Q: What is the target, and where does the binder sit?

A: It is a phage gp6-like head-tail connector protein from Bacillota, possibly just one domain. A nanobody binds, in the model, to a mostly helical surface with a hydrophobic patch and charged edges. All structures and binding outcomes here are computed, with no experimental measurement behind them.

Q: The target sequence is: MSSADVLVECKRGMDIPDDNTEFDGVLSQKIMIVKAFARGAGVSDAMLADDLGIGMIVLGVSDLWNQESGEVKFSSAFQLFLNQLAIRSRG

The starting nanobody, numbered sequentially rather than by an antibody scheme, is: QVQLVESGGGLVQAGGSLRLSCAASGRISFGFFMAWFRQAPGKEREFVAAVYHDVLTSYADSVKGRFTISRDNAKNTVFLQMNSLKPEDTAVYYCAAARVRRLDTPPESVDYWGQGTQVTVSS

Co-folded model of the target and the binder:
């Protein structure tokens, strides 16, 4: 699915109305960070576009949303999805 | 705006099995996870199981190994397979949906509840 679909899913996960664009920039930055992290762990672009990949991105953005500055820490839930998607990307 | 309807409850003997279903009125966004809770008479509503997408699952210790939560991605339906039922599993079972914004948050952050389905396990 498209990048716009991921942004909408993230807004829904963060309890932000679909038509409220106030946080679109911040969310897009967090989406980019999560995707970069996932690519570094071996997740393919095809898997990032898969439904499981979208689910992982929402979890990762949620993790970043709840954090103060200075440290990026992903939850166990995120890490489980990341590992599965990296494996599927190889094979 | 999401409505949740549970079904599959009933009376069963100890050691028996039941399968609960929860149908959602619309597509469950990737921004939500689905869960089952239960409430016995005179007790507080307690967490039973949760599923995110169709992969990430979590269970209360009291039901691990006996209950399985799953999701049918095509039908917006979540299931709870309950095996090896015990009298202490007797309760009203509620389907729930909650936003992922705080996955580690206690279940009282539930956004949508179903009306519940009675499960009674006789000894």
């Amino acid at each position: 699915m498209s990048s716009a679909d991921v942004l909408v899913e993230c807004k829904r996960g963060m309890d932000i109305p679909d038509d409220n664009t106030e946080f679109d920039g911040v969310l897009s930055q967090k989406i980019m960070i999560v995707k970069a992290f996932a690519r570094g762990a071996g997740v393919s672009d095809a898997m990032l576009a898969d439904d499981l990949g979208i689910g992982m991105i929402v979890l990762g953005v949620s993790d970043l949303w709840n954090q103060e500055s200075g440290e990026v820490k992903f939850s166990s839930a995120f890490q489980l999805f990341l590992n599965q998607l990296a494996i599927r990307s190889r094979g | 705006q999401v409505q949740l309807v549970e079904s599959g409850g009933g009376l069963v003997q100890a050691g028996g099995s039941l399968r609960l279903s929860c149908a959602a009125s619309g597509r469950i966004s990737f921004g939500f996870f689905m869960a089952w809770f239960r409430q016995a008479p005179g007790k507080e509503r307690e967490f039973v199981a949760a599923v995110y997408h169709d992969v990430l699952t979590s269970y209360a210790d009291s039901v691990k190994g006996r209950f399985t939560i799953s999701r049918d991605n095509a039908k917006n339906t979540v299931f709870l397979q309950m095996n090896s039922l015990k009298p202490e599993d007797t309760a009203v079972y509620y389907c729930a949906a909650a936003r992922v914004r705080r996955l580690d948050t206690p279940p009282e952050s539930v956004d949508y509840w179903g009306q519940g389905t009675q499960v009674t396990v006789s000894s």

What does F30D do?

A: Predicted binding is far weaker, with no reliable pose. In CDR1, Phe30 packs against target Glu9, Asp51 and Ile54, and its backbone hydrogen-bonds to Glu9. Aspartate probably sacrifices that packing while bringing negative charge near two acids.

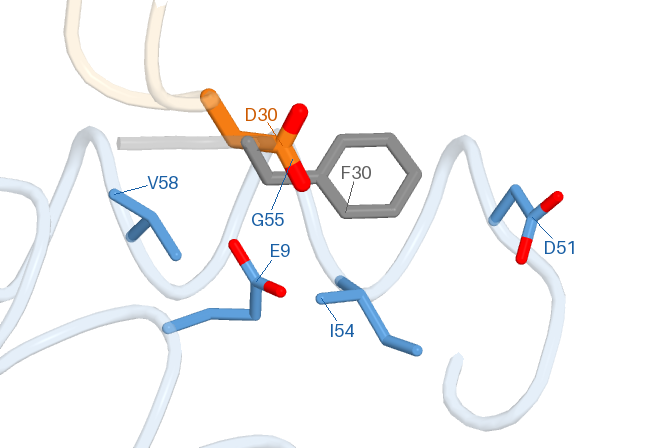
F30D near target Glu9, Asp51 and Ile54, with the old side chain gray, the new one orange and target residues blue. In every panel, a dashed line is a polar contact in that particular model; the text follows the consensus of the predictions, so the two can differ.

Q: What about G31Q+L56I?

A: It is predicted to bind worse, and its placement is uncertain. Gly31 grazes target Val58, while Leu56 in CDR2 rests on target Ala77 and Phe81. Either added bulk or altered branching could be responsible.

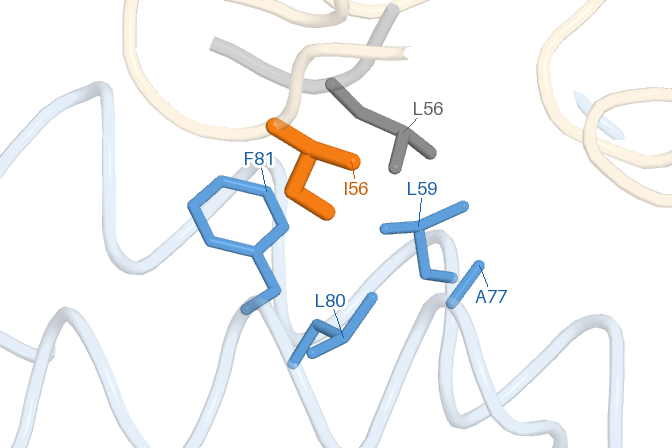
L56I with target Ala77, Leu80 and Phe81.

Q: And G31R?

A: Computed binding goes down sharply, leaving no dependable pose. Since Gly31 hardly meets the target, its value may lie in taking little room or letting CDR1 bend.

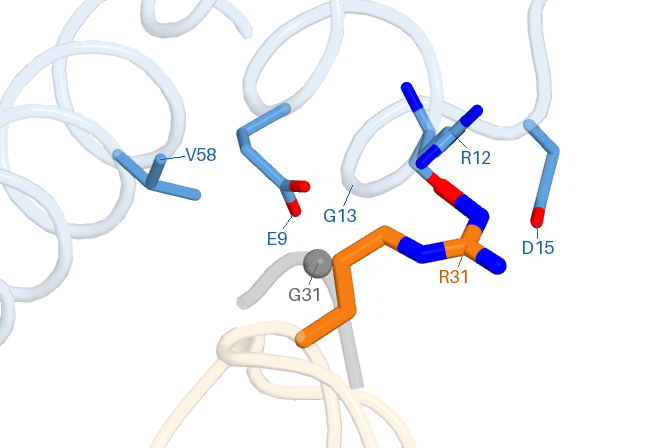
G31R with target Glu9, Arg12 and Val58.

Q: How does F30W+V100A fare?

A: It gives a predicted loss and no settled pose. Tryptophan may fit poorly where Phe30 lies against target Ile54, while alanine shortens Val100, a CDR3 residue brushing target Gly13, Met14, Val58 and Ser62. Their effects cannot be separated.

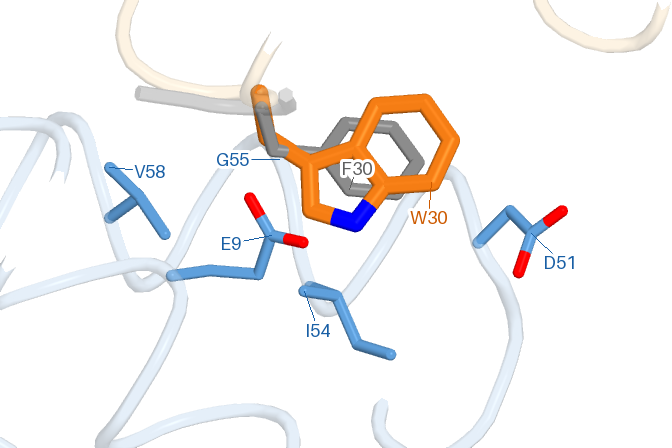
F30W with target Glu9, Asp51 and Ile54.

Q: What happens with Y52Q+V100N?

A: The variant is predicted to bind much more weakly and cannot be placed reliably. Tyr52 in CDR2 hydrogen-bonds to the backbone of target Gly55 and packs against Gly55, Leu59 and Phe81. Both replacements are polar amides, probably ill suited to this greasy surface.

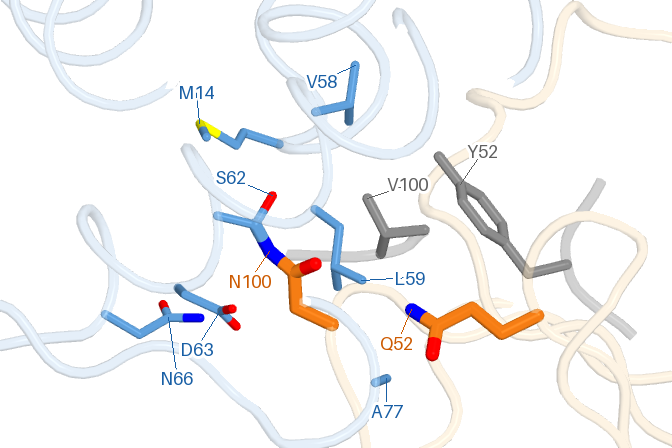
Y52Q+V100N with target Val58, Leu59 and Ser62.

Q: And S29E+G31Y?

A: The predicted loss is large, with no trustworthy pose. Ser29 lies at the fringe of target Glu9 and Arg12. Glutamate might repel Glu9, or tyrosine might crowd the space Gly31 leaves near target Val58.

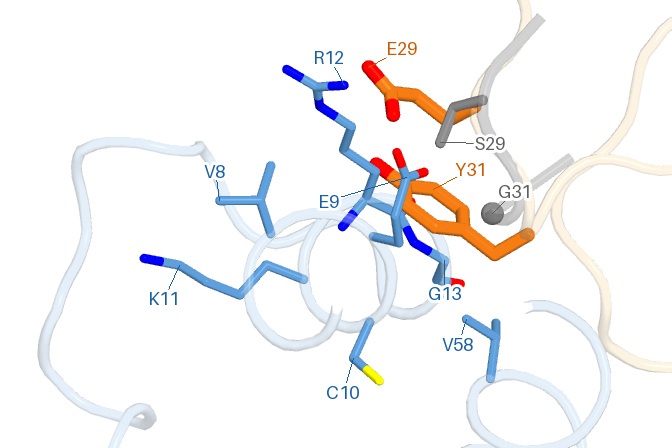
S29E+G31Y laid onto the parent's pose, with target Glu9, Arg12 and Val58.

Q: What does D104N+D111T do?

A: Predicted binding is stronger, and this becomes the parent sequence. Neither CDR3 position keeps steady contact with the target before or after, though binder Ser29 now packs against target Arg12. Shedding two negative charges may suit an acidic target or reshape the loop, but the contacts do not settle why.

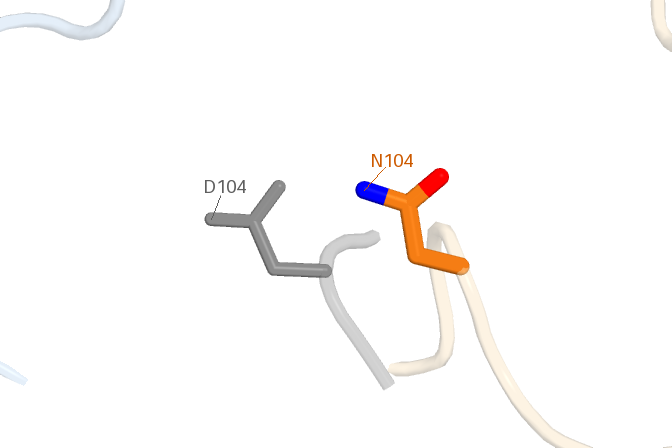
D104N, with the old binder laid onto the new pose and no target residue close enough to draw.

Q: How about Y52F+R102G?

A: Computed binding drops steeply, and the pose becomes uncertain. The pair removes the Tyr52 hydroxyl, the likely partner of target Gly55, and the Arg102 side chain, which forms a salt bridge with target Asp15. Either could matter.

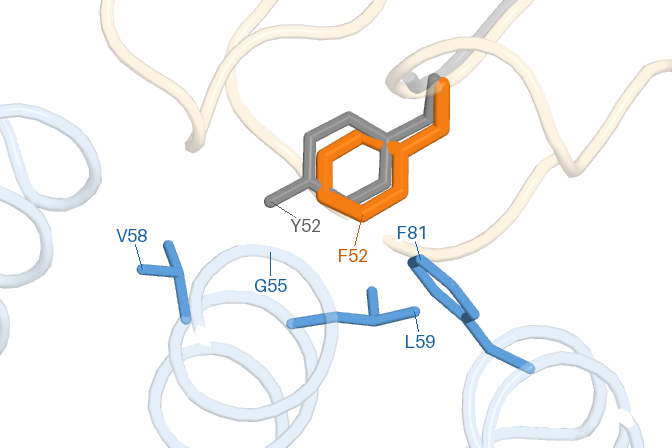
Y52F with target Gly55, Leu59 and Phe81.

Q: And F32Y+R102G?

A: It is predicted to bind far worse. Binder position 32 only skims target Arg12 with either ring, while Gly102 gives up the bridge to target Asp15. Binder Arg99 also loses its hydrogen bond to the Arg12 backbone and its packing on target Gly13, suggesting that CDR3 shifts.

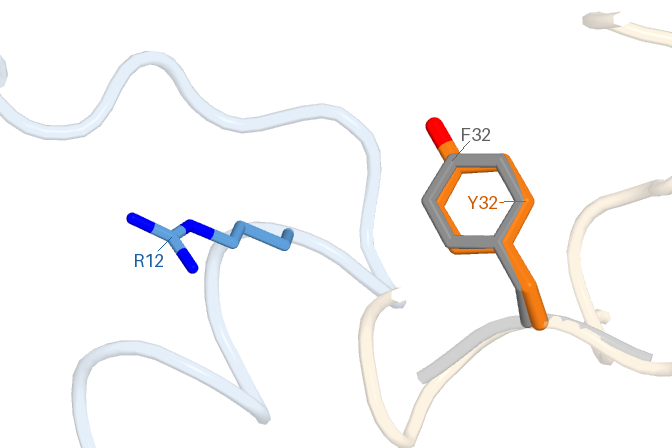
F32Y with target Arg12.

Q: What does Y52F do alone?

A: It brings a large predicted loss, with no reliable pose. Only a hydroxyl is removed, so the hydrogen bond to the backbone of target Gly55 probably anchors this loop.

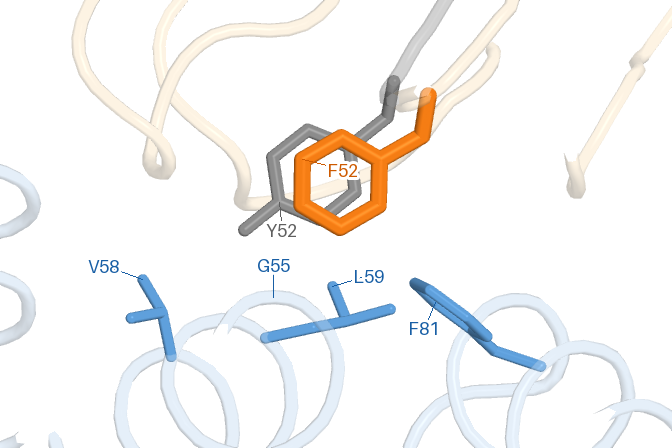
Y52F with target Gly55, Val58, Leu59 and Phe81.

Q: What about F32Y+Y52F?

A: Predicted binding is much weaker. Phe52 still packs against target Gly55, Leu59 and Phe81 but makes no hydrogen bond, and Tyr32 merely grazes target Gly13 and Asp15. Binder Val55 picks up target Leu52, yet binder Arg99 loses its bond to target Arg12 and binder Val100 leaves target Gly13.

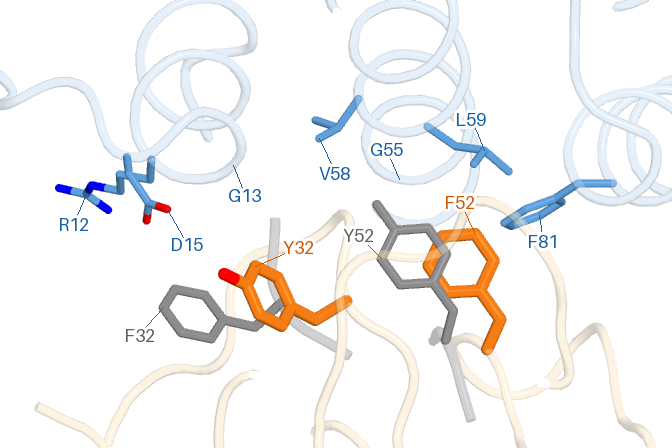
F32Y+Y52F with target Gly13, Asp15, Gly55 and Phe81.

Q: How does R102G+P106S fare?

A: It is predicted to bind more tightly and becomes the parent sequence. Gly102 gives up the bridge to target Asp15 and just brushes target Ser62, while position 106 stays without steady contact. Binder Leu103 now packs on target Leu59, as Tyr52 leaves that residue and Arg99 and Val100 stop packing on target Gly13. A more flexible CDR3 may settle differently, though neither substitution can be credited alone.

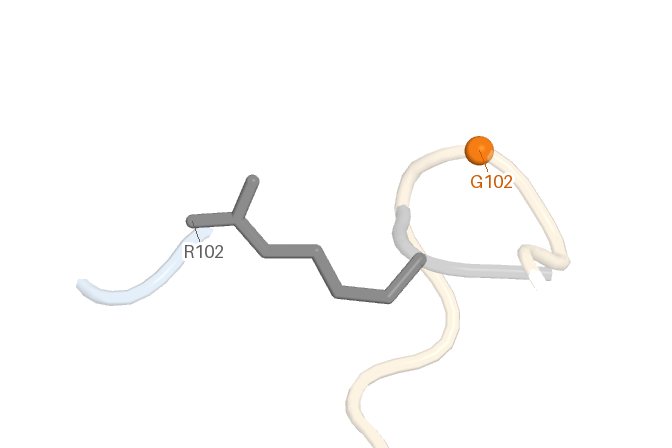
R102G, with the old binder laid onto the new pose and no target residue close enough to draw.

Q: What happens with S29R?

A: Computed binding falls a long way. Ser29 hydrogen-bonds to target Glu9 in the parent, whereas arginine forms a salt bridge with target Asp51. The Phe30 backbone bond to Glu9 disappears too, and binder Val100 and Leu103 leave target Leu59. The new bridge apparently cannot repay those losses.

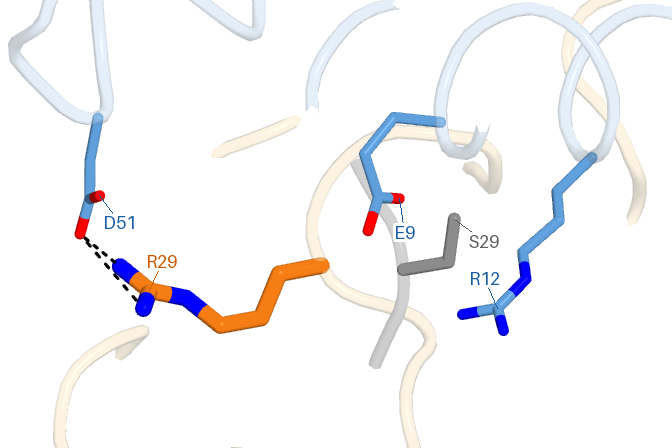
S29R with target Glu9, Arg12 and Asp51.

Q: And V55E+V100T?

A: The variant is predicted to bind much worse, with no settled pose. Binder Val55 packs against target Phe81 and Gln84, and Val100 against target Leu59. Making these contacts charged or polar plausibly costs hydrophobic packing.

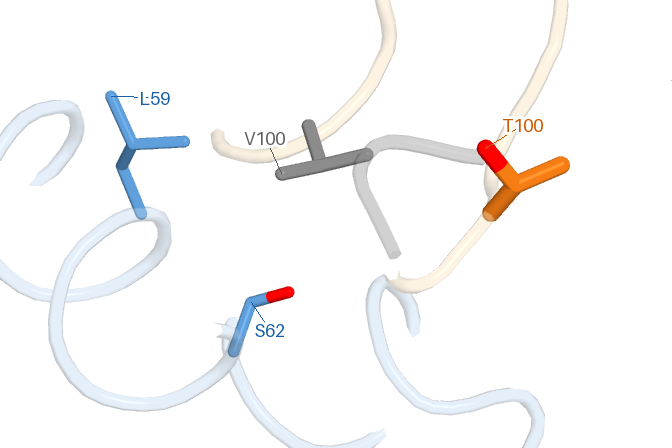
V100T laid onto the parent's pose, with target Leu59 and Ser62.

Q: What does S29F do?

A: Predicted binding is weaker. The ring packs on target Arg12 but cannot replace serine's hydrogen bond to target Glu9. Binder Tyr52 regains target Leu59 while Val100 loses it. A small hydrogen-bonding side chain seems to suit this position.

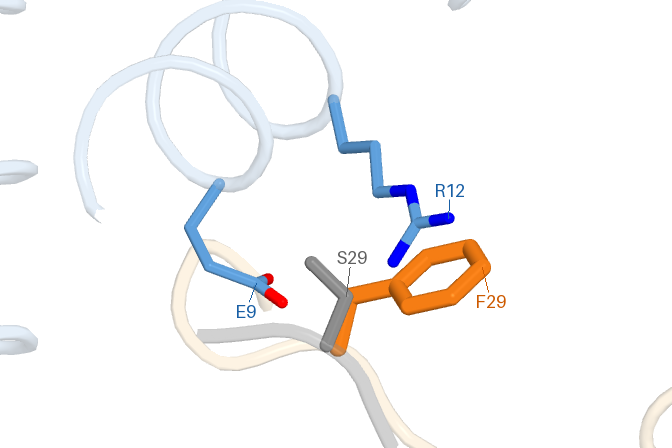
S29F with target Glu9 and Arg12.

Q: How about M34T?

A: Computed binding goes up, and the substitution joins the parent sequence. Neither methionine nor threonine at this CDR1 position steadily touches the target, so contacts do not explain the gain. The smaller residue might change how the loops are supported.

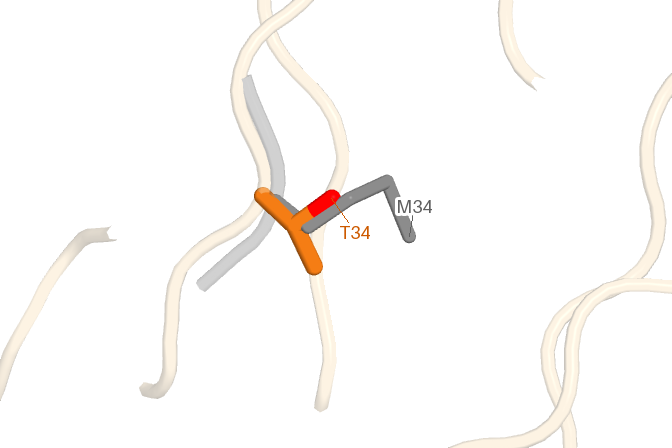
M34T, with no target residue close enough to draw.

Q: What does F32Y+Y52F do in this parent?

A: It gives a large predicted loss. Phe52 adds packing on target Leu59 but lacks the hydrogen bond to target Gly55. Tyr32 only skims target Arg12, and binder Val100 loses target Val58. Extra ring contact seems no substitute for the hydroxyl.

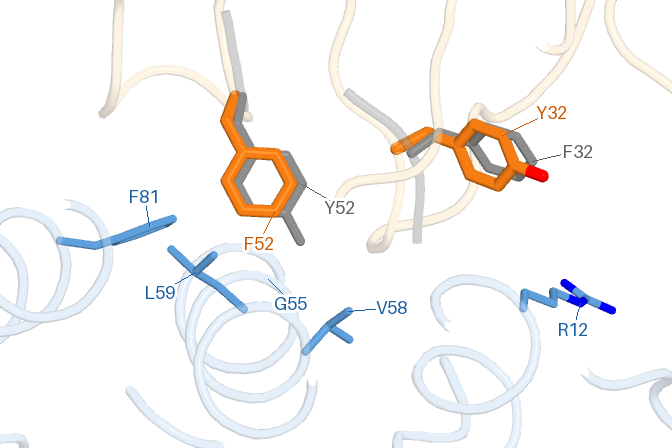
F32Y+Y52F with target Arg12, Gly55, Leu59 and Phe81.

Q: And V55I+T105I?

A: Predicted binding is far weaker, and the pose is unreliable. Isoleucine may crowd the spot where Val55 meets target Phe81 and Gln84. Thr105 has no steady target contact, but replacing it could disturb CDR3, so the cause stays open.

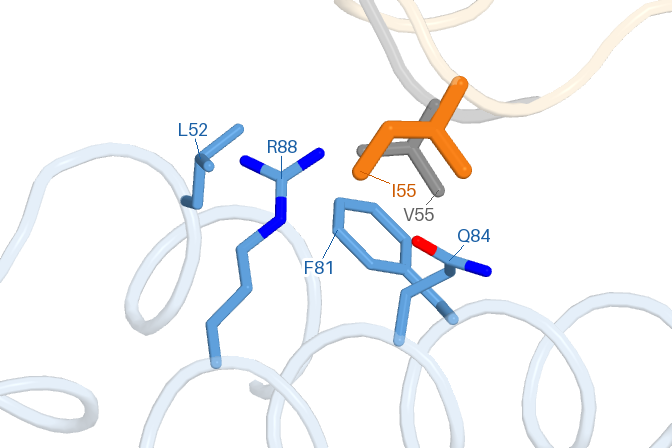
V55I with target Leu52, Phe81 and Gln84.

Q: What does F32Y do alone?

A: It is predicted to bind more weakly. Phe32 has no steady target contact, Tyr32 grazes target Arg12, and binder Val55 gains packing on target Leu80. These contacts offer no clear reason for the loss.

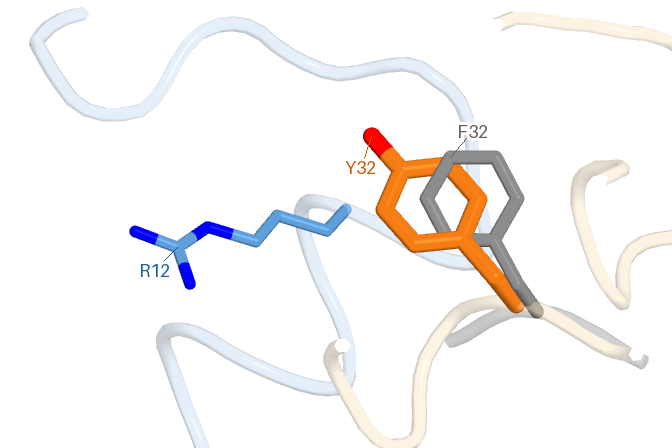
F32Y with target Arg12.

Q: Which design comes out best?

A: The one carrying M34T+R102G+D104N+P106S+D111T. It is predicted to bind far better than the start, with moderate confidence in its interface. Its sequence is: QVQLVESGGGLVQAGGSLRLSCAASGRISFGFFTAWFRQAPGKEREFVAAVYHDVLTSYADSVKGRFTISRDNAKNTVFLQMNSLKPEDTAVYYCAAARVRGLNTSPESVTYWGQGTQVTVSS

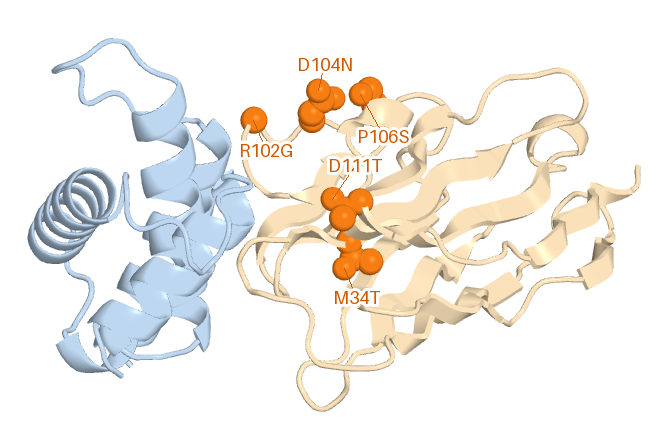
The final complex, with the target pale blue, the binder pale orange and side chains that differ from the start as orange spheres.

Q: What does this target want from a binder?

A: The predictions favor tyrosine at binder position 52, pairing ring packing with a hydrogen bond to the backbone of target Gly55. Around it, binder His53, Val55 and Leu56 cover target Phe81, while binder Val100 and Leu103 supply aliphatic packing on target Leu59.

At the charged edge, they favor a small hydrogen-bonding Ser29 and an aromatic Phe30 against target Glu9, followed by a compact Gly31. Binder Arg27 bridges to Glu9, Arg99 holds target Asp15 and the Arg12 backbone, and Arg101 engages target Gly13, Met14 and Trp65, although no variant tests these three arginines.

They disfavor losing the Tyr52 hydroxyl, adding a hydroxyl to Phe32, placing acid at position 30 and enlarging positions 29 or 31. The predicted gains come from preserving those anchors while changing residues mostly outside direct contact, at position 34 and in CDR3.